The target is the ribosomal silencing factor RsfS from Gemmatimonadota: MAERPPSPGESIARRAAALASDMKANDILVLDLRGVTDMTDFFVIASGTSDTHVRAVAEHIQAGLKDGGVSTTMTEGLTQGRWALLDYAHTVIHVFHPTLRQYYQLERLWGDATPVPLNTEATQGAR

The starting antibody Fv, numbered sequentially along each chain: VH: EVQLQESGAELMKPGASVKISCKATGYTHRLAIVEWIKQRPGHSLEWIGEIFPLYGKPYYNEKVKGKVTFTADASSNTAYMQLSSLTSEDSAVYYCARREEEETYWGQGTTLTVSS VL: DIELTQSPATLSVTPGDSVSLSCRASQSVSNYLHWYQQKSHESPRLLIKYASTLDSGIPSRFSGSGSGTDFTLSINSVETEDFGVYFCQQVKGSPSTFGGGTKLDIK

This is the structural model for those sequences.
Amino acid sequence: MAERPPSPGESIARRAAALASDMKANDILVLDLRGVTDMTDFFVIASGTSDTHVRAVAEHIQAGLKDGGVSTTMTEGLTQGRWALLDYAHTVIHVFHPTLRQYYQLERLWGDATPVPLNTEATQGAR
Amino acid sequence: EVQLQESGAELMKPGASVKISCKATGYTHRLAIVEWIKQRPGHSLEWIGEIFPLYGKPYYNEKVKGKVTFTADASSNTAYMQLSSLTSEDSAVYYCARREEEETYWGQGTTLTVSS
Amino acid sequence: DIELTQSPATLSVTPGDSVSLSCRASQSVSNYLHWYQQKSHESPRLLIKYASTLDSGIPSRFSGSGSGTDFTLSINSVETEDFGVYFCQQVKGSPSTFGGGTKLDIK
Repeated sequence: MAERPPSPGESIARRAAALASDMKANDILVLDLRGVTDMTDFFVIASGTSDTHVRAVAEHIQAGLKDGGVSTTMTEGLTQGRWALLDYAHTVIHVFHPTLRQYYQLERLWGDATPVPLNTEATQGAR
Repeated sequence: EVQLQESGAELMKPGASVKISCKATGYTHRLAIVEWIKQRPGHSLEWIGEIFPLYGKPYYNEKVKGKVTFTADASSNTAYMQLSSLTSEDSAVYYCARREEEETYWGQGTTLTVSS
Repeated sequence: DIELTQSPATLSVTPGDSVSLSCRASQSVSNYLHWYQQKSHESPRLLIKYASTLDSGIPSRFSGSGSGTDFTLSINSVETEDFGVYFCQQVKGSPSTFGGGTKLDIK
């Protein structure tokens, strides 16, 4: 339990993970990249089940964060629903089609990053 | 369409180091992975590892630990592989492959010959 | 490491013949298996991705099947430009690995 408020990047990452869970995204992972890279502070990585589901998850995250006053600085891949990237400067959100989650294996590249503990309901799913 | 150009063939002495480049041109995408693959004459393909150029983050096959270093220059769309402490076992053709938008593009290969 | 065993090592055929090439994995790779063709002095060319999906621009005489540990690349009515070496690659495990190859020769 933190005795001070989380950084803006951590707050965004945790909210995005919850929003992804609302849309039943799979394999939701939050990585703390501080001390690993200077390019961003947090990754959120999740999988959909189809290109339509990936788009829906990404759009739900974007809308939910906007409701909280947080807007993206850049997005990529949203229309195709294969690898959606939502950039919030201190947090970058990746939503993959399940085949491409395995194809790119981003979490392997960042195996030295610290996972952020999430609500166990959000991370426990079939399979 | 993406095209990959590798640096030219290298003839090197044992113990030296060499740096092979892989330059991407055309309609490149920021979300790309560059892989490196080794093929010794008469042998199959061996996956050396990969780099995510956007963040400069490499991942290596443990079998090449200490032998290779990957870097990337995102502004020039060029990935690099440095091989150190060369031996005759390093003589091979080295390919780069770039994966983006579900397409895979291959370089033409760089032939490295290490001879005493 | 996940080992891929390809058979036969060499297959000699006449143009027009149909052939099947085998790739067997030491443990399940689900459908995360790709097939490549390599001609002499050329880089590998992706033919089949995810066990059965034909890559863009690849002739329909090529097809792939299988899942788990047993995979097959089929070439219906071999043409003279099909001669070369065929490799399978698994991308499920870390590291990624390739099979030893099957050489397709003219009889």

All structures here are computed, and each change in binding is a prediction from a variant's modelled interface rather than a measurement.

## Trial 1: CDR-H2 and CDR-L3

The VH p.Leu54Phe + VH p.Pro58Ser + VL p.Lys92Ser variant is predicted to perform worse against the target than the incumbent, our running best and for now the starting design. VH Leu54 only grazes Met39 (residues without VH or VL are the target's), and the other two positions make no lasting contact. The variant cannot be placed reliably, and the old contacts don't explain why.

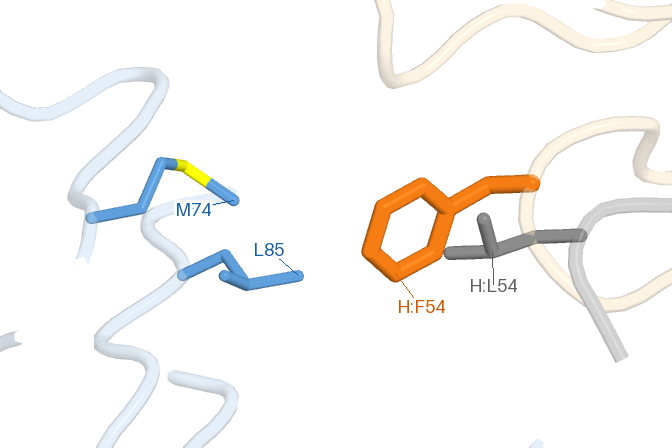
VH p.Leu54Phe beside Met74 and Leu85, with the old side chain gray, the new one orange and target residues blue. Here and below, any dashes link polar atoms that lie close in one sampled model; the text follows the consensus of the predictions, so the two can differ.

## Trial 2: CDR-H1, CDR-H2 and CDR-L3

Swap in VH p.Leu31Gly + VH p.Phe52His + VL p.Val91Thr and the predicted binding ends up much weaker. In the incumbent, VH Leu31 rests against Glu76, Trp83 and Leu85, VH Phe52 meets Trp83 and Leu106, and the VL Val91 backbone hydrogen-bonds to Gln105. No convincing complex emerges. Removing one side chain and making another more polar plausibly strips hydrophobic cover from Trp83.

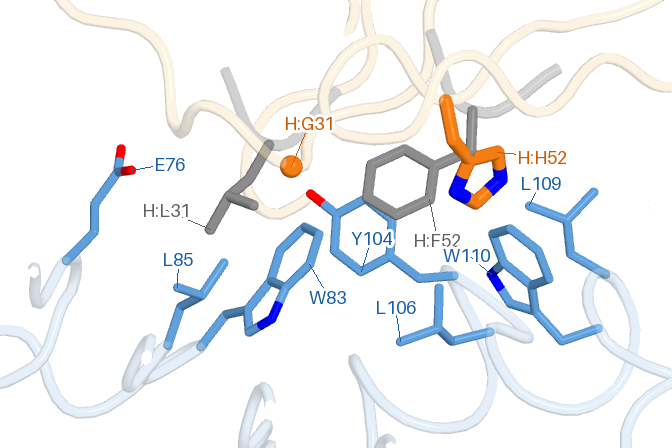
VH p.Phe52His + VH p.Leu31Gly near Trp83, Leu85 and Leu106.

## Trial 3: CDR-H2 and CDR-H3

With VH p.Tyr55Arg + VH p.Glu100Thr, predicted binding is far down on the incumbent. VH Tyr55 nestles against Met39, Phe43 and Trp110, while VH Glu100 just brushes Tyr104. The variant's position is uncertain, but a charge in that greasy patch is the likelier problem.

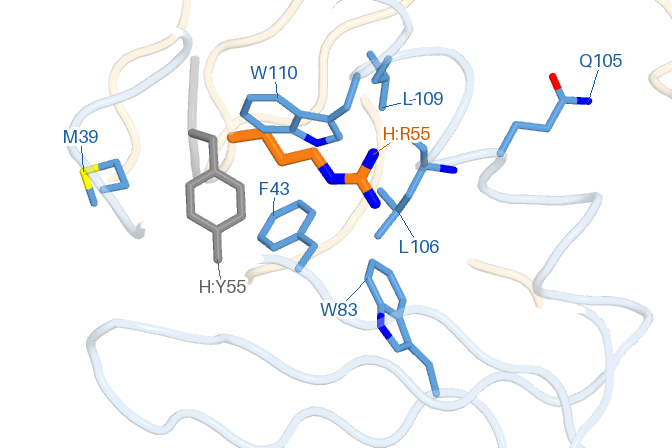
VH p.Tyr55Arg, overlaid on the incumbent's pose, with Met39, Phe43 and Trp110.

## Trial 4: CDR-H1 and CDR-L2

There is reason to expect that VH p.Leu31Val + VL p.Tyr50Arg makes binding much weaker. Valine may be too short to reach across Glu76, Trp83 and Leu85 as VH Leu31 does, and arginine adds a charge where VL Tyr50 skims Tyr103. Without a dependable pose, either could be responsible.

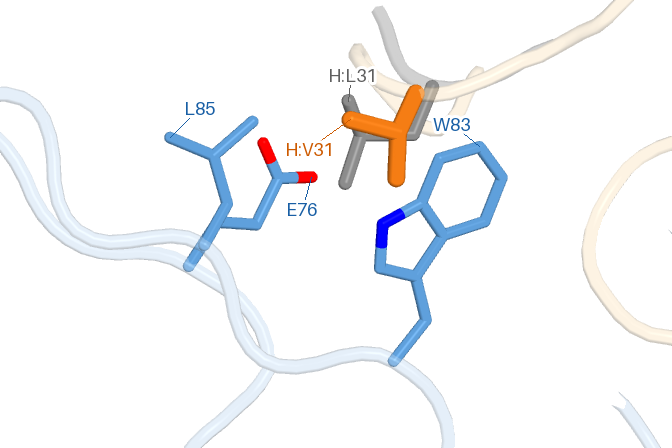
VH p.Leu31Val facing Glu76, Trp83 and Leu85.

## Trial 5: CDR-H3

If VH p.Glu101Tyr + VH p.Glu102Asp is engineered in, the target is predicted to find the Fv a tighter partner. VH Glu101 hardly reaches Tyr104, but the tyrosine lies against Gln80, Arg82, Trp83 and Leu100, and its backbone hydrogen-bonds to Tyr104. The shorter VH Asp102 keeps the salt bridge to Arg82 while letting go of Leu100.

Elsewhere, VL Val91 settles against Tyr103, the VL Lys92 backbone bonds to Gln105, and VH Arg99 loses its bond to the Tyr103 backbone. The ring filling underused space probably explains the gain, and both mutations are carried forward.

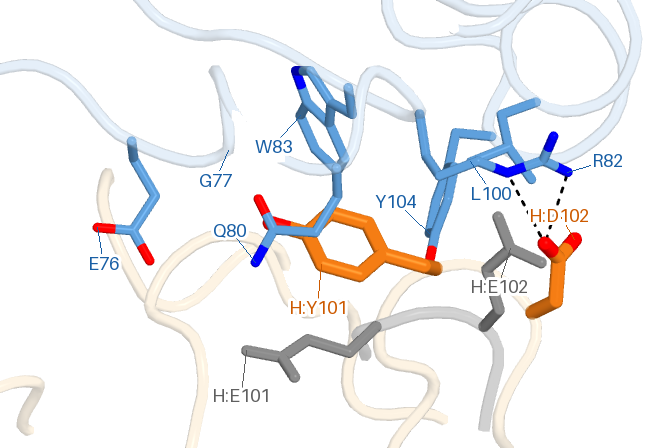
VH p.Glu101Tyr + VH p.Glu102Asp among Gln80, Arg82, Trp83, Leu100 and Tyr104.

## Trial 6: CDR-H2, CDR-L2 and CDR-L3

The VH p.Pro58Phe + VL p.Tyr50Asn + VL p.Val91His variant is predicted to perform worse than the incumbent. VL Tyr50's packing on Thr99 and VL Val91's on Tyr103 both fade to glancing contacts, and VH Phe58 loses the proline's faint touch on Leu109. The polar VL replacements seem to fit this target helix less snugly.

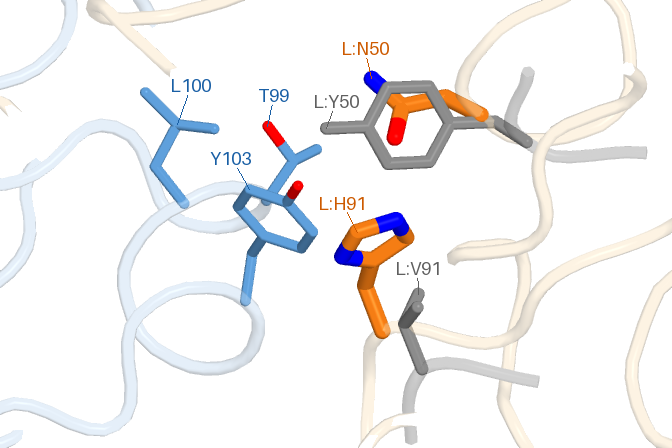
VL p.Val91His + VL p.Tyr50Asn beside Thr99, Leu100 and Tyr103.

## Trial 7: CDR-H1 and CDR-L3

Swap in VH p.Arg30Met + VL p.Lys92Tyr and the modelled Fv becomes a much stronger binder. VH Met30 retains the arginine's contact with Met74 and adds Glu76. VL Tyr92 keeps the backbone hydrogen bond to Gln105, forms another to Gln102, and leans against that glutamine too.

Other hydrogen bonds appear, from VH Arg99 and VH Thr104 to Tyr103 and from VL Tyr32 to the Thr99 backbone. This suggests better seating along the whole helix, though neither mutation can claim it alone. Both join the incumbent.

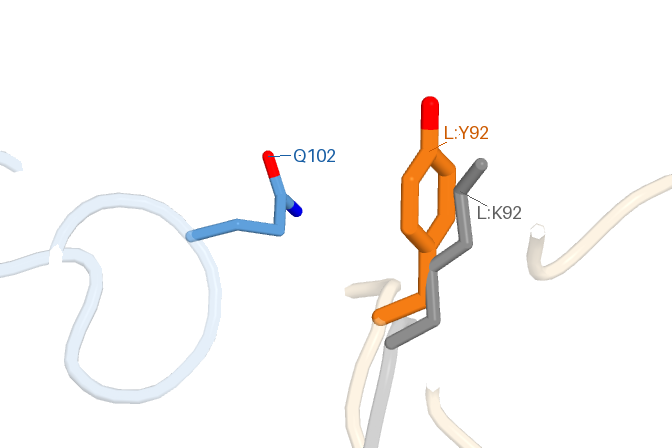
VL p.Lys92Tyr next to Gln102.

## Trial 8: CDR-H3

For VH p.Arg99Leu + VH p.Asp102Gln, predicted binding falls sharply. VH Arg99 sits near the like-charged Arg108, but it also packs against Tyr103 and Tyr104 and hydrogen-bonds to the Tyr103 backbone. A leucine side chain cannot make that bond, and neutral glutamine cannot replace VH Asp102's salt bridge to Arg82. No reliable pose is found, perhaps because both anchors go at once.

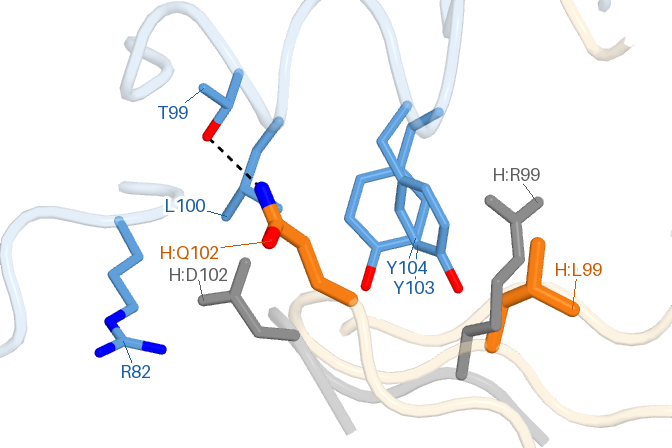
VH p.Arg99Leu + VH p.Asp102Gln with Arg82, Tyr103 and Tyr104.

## Trial 9: CDR-H2 and CDR-L3

We can expect VH p.Tyr55Phe + VH p.Pro58Gly + VL p.Ser94Asp to weaken binding. Locally, little looks amiss. VH Phe55 keeps the tyrosine's partners and adds Trp83, His94 and Leu106, VH Gly58 still grazes Leu109, and VL Asp94 turns a hydrogen bond with Arg108 into a salt bridge.

The cost may lie elsewhere. VH Arg99 stops packing on Tyr104 and shifts its hydrogen bond off the Tyr103 backbone, while VH Thr104 loses its bond to Tyr103. Glycine could also loosen CDR-H2.

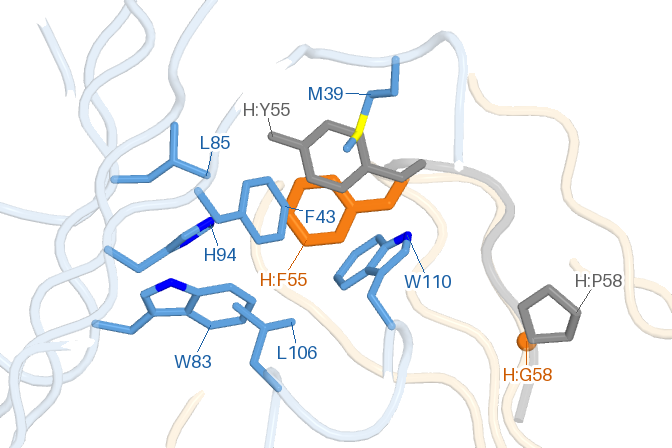
VH p.Tyr55Phe + VH p.Pro58Gly near Met39, Phe43, Trp83 and Trp110.

## Trial 10: CDR-H3 and CDR-L3

If VH p.Arg99Ile + VL p.Tyr92Gln is introduced, the target should, by prediction, find a far looser partner. VH Ile99 still lies against Tyr103 and Tyr104 but lacks the hydrogen bond to the Tyr103 backbone. VL Gln92 preserves its backbone bonds and trades packing on Gln102 for a side-chain hydrogen bond.

CDR-H2 gains some contacts, but VH Tyr101 leaves Leu100, and VH Thr104 and VL Tyr32 lose their bonds to the helix. As in trial 8, escaping Arg108's charge apparently does not repay what is lost.

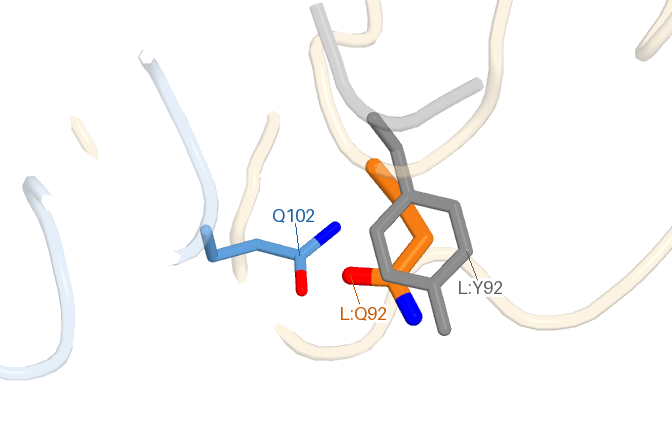
VL p.Tyr92Gln alongside Gln102.

## Trial 11: CDR-H1 and CDR-L1

The VH p.Ile33Tyr + VL p.Tyr32Asp variant is predicted to fare far worse than the incumbent, and it has no trustworthy pose. VH Ile33 sits against Tyr104, where a larger ring may not fit. VL Tyr32 covers Thr99, Gln102 and Tyr103 and hydrogen-bonds to the Thr99 backbone, a reach that a small, charged aspartate is unlikely to match.

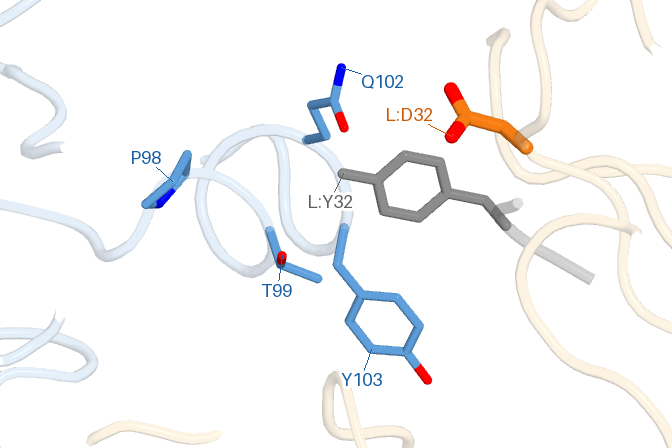
VL p.Tyr32Asp beside Thr99, Gln102 and Tyr103.

## Trial 12: CDR-H3

Swap in VH p.Glu100Arg + VH p.Tyr101Pro and the Fv is expected to be a much weaker binder, with no clear placement on the target. VH Glu100 only brushes Tyr104, although reversing its charge may matter. Proline is the stronger suspect: it removes the ring lying against Gln80, Arg82, Trp83 and Leu100, and it constrains a backbone that hydrogen-bonds to Tyr104.

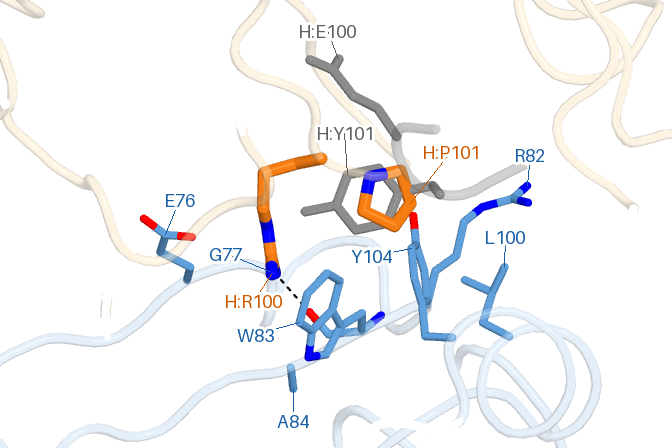
VH p.Tyr101Pro + VH p.Glu100Arg near Arg82, Trp83, Leu100 and Tyr104.

## Trial 13: CDR-H1 and CDR-H2

With VH p.His29Ser + VH p.Met30Thr + VH p.Leu54Arg, predicted binding is up. VH Thr30 exchanges methionine's packing on Met74 and Glu76 for backbone and side-chain hydrogen bonds to Glu76. Where VH Leu54 skimmed Met39 and Leu85, arginine lies along Leu85 and forms a salt bridge with Asp87. VH position 29 remains peripheral.

Matching these acidic residues with polar partners seems to outweigh the hydrogen bonds lost from VH Lys57 to Leu109 and from VH Thr104 to Tyr103. All three mutations are kept.

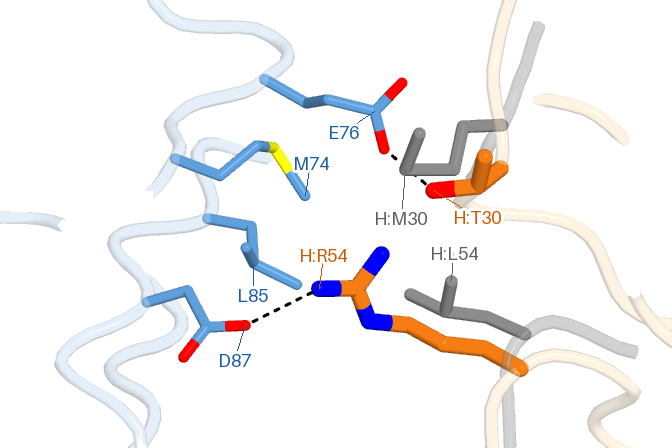
VH p.Leu54Arg + VH p.Met30Thr with Met74, Glu76, Leu85 and Asp87.

## Trial 14: CDR-H1 and CDR-H3

There is reason to expect that VH p.Thr30Glu + VH p.Tyr101Asp weakens binding greatly. Glutamate brings a like charge to where VH Thr30 bonds with Glu76, and aspartate replaces the ring against Trp83 and Leu100. The pose is unresolved, so repulsion and lost packing remain inferences.

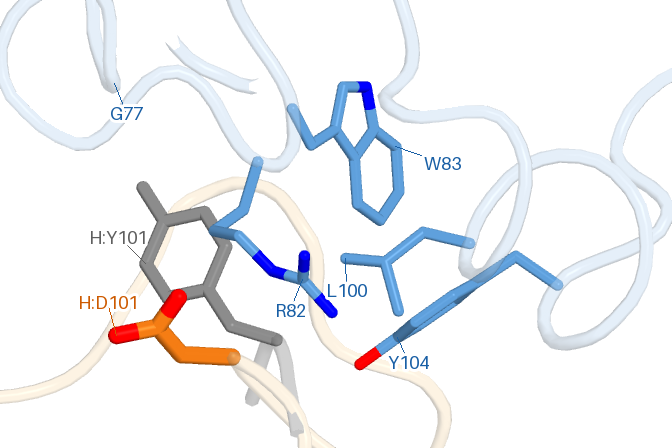
VH p.Tyr101Asp, overlaid on the incumbent's pose, with Arg82, Trp83, Leu100 and Tyr104.

## What RsfS wants from a binder

The best design comes from trial 13, has a confidently modelled interface and is predicted to bind far better than the start. It carries VH p.His29Ser + VH p.Arg30Thr + VH p.Leu54Arg + VH p.Glu101Tyr + VH p.Glu102Asp + VL p.Lys92Tyr.

Its sequence is: VH: EVQLQESGAELMKPGASVKISCKATGYTSTLAIVEWIKQRPGHSLEWIGEIFPRYGKPYYNEKVKGKVTFTADASSNTAYMQLSSLTSEDSAVYYCARREYDETYWGQGTTLTVSS VL: DIELTQSPATLSVTPGDSVSLSCRASQSVSNYLHWYQQKSHESPRLLIKYASTLDSGIPSRFSGSGSGTDFTLSINSVETEDFGVYFCQQVYGSPSTFGGGTKLDIK

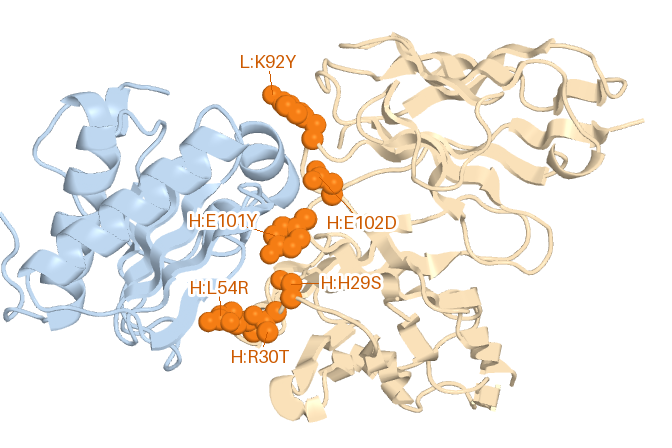
The final complex, with the target pale blue, the binder pale orange and side chains that differ from the start as orange spheres.

Every trial combines mutations, so individual preferences are inferred. The predictions favor hydrophobic cover for the surface around Trp83, supplied by VH Leu31, VH Phe52 and VH Tyr101, with aromatic VH Tyr55 against Met39, Phe43 and Trp110. Along the helix from Thr99 to Tyr104, they favor tyrosines at VL 32, 50 and 92, compact VL Val91 and VH Ile33, and VH Arg99, which both packs and hydrogen-bonds.

Around that core, they favor complementary polar partners: VH Thr30 for Glu76, VH Arg54 for Asp87, VH Asp102 for Arg82, and the unchanged VH Lys57 for Asp112. They disfavor shrinking VH Leu31, putting charges in place of the packing tyrosines, making VH 99 purely hydrophobic, or placing an acid beside Glu76. Every variant that replaces VH Pro58 also ranks lower, and extra local contacts appear to help little when the grip around Tyr103 slips.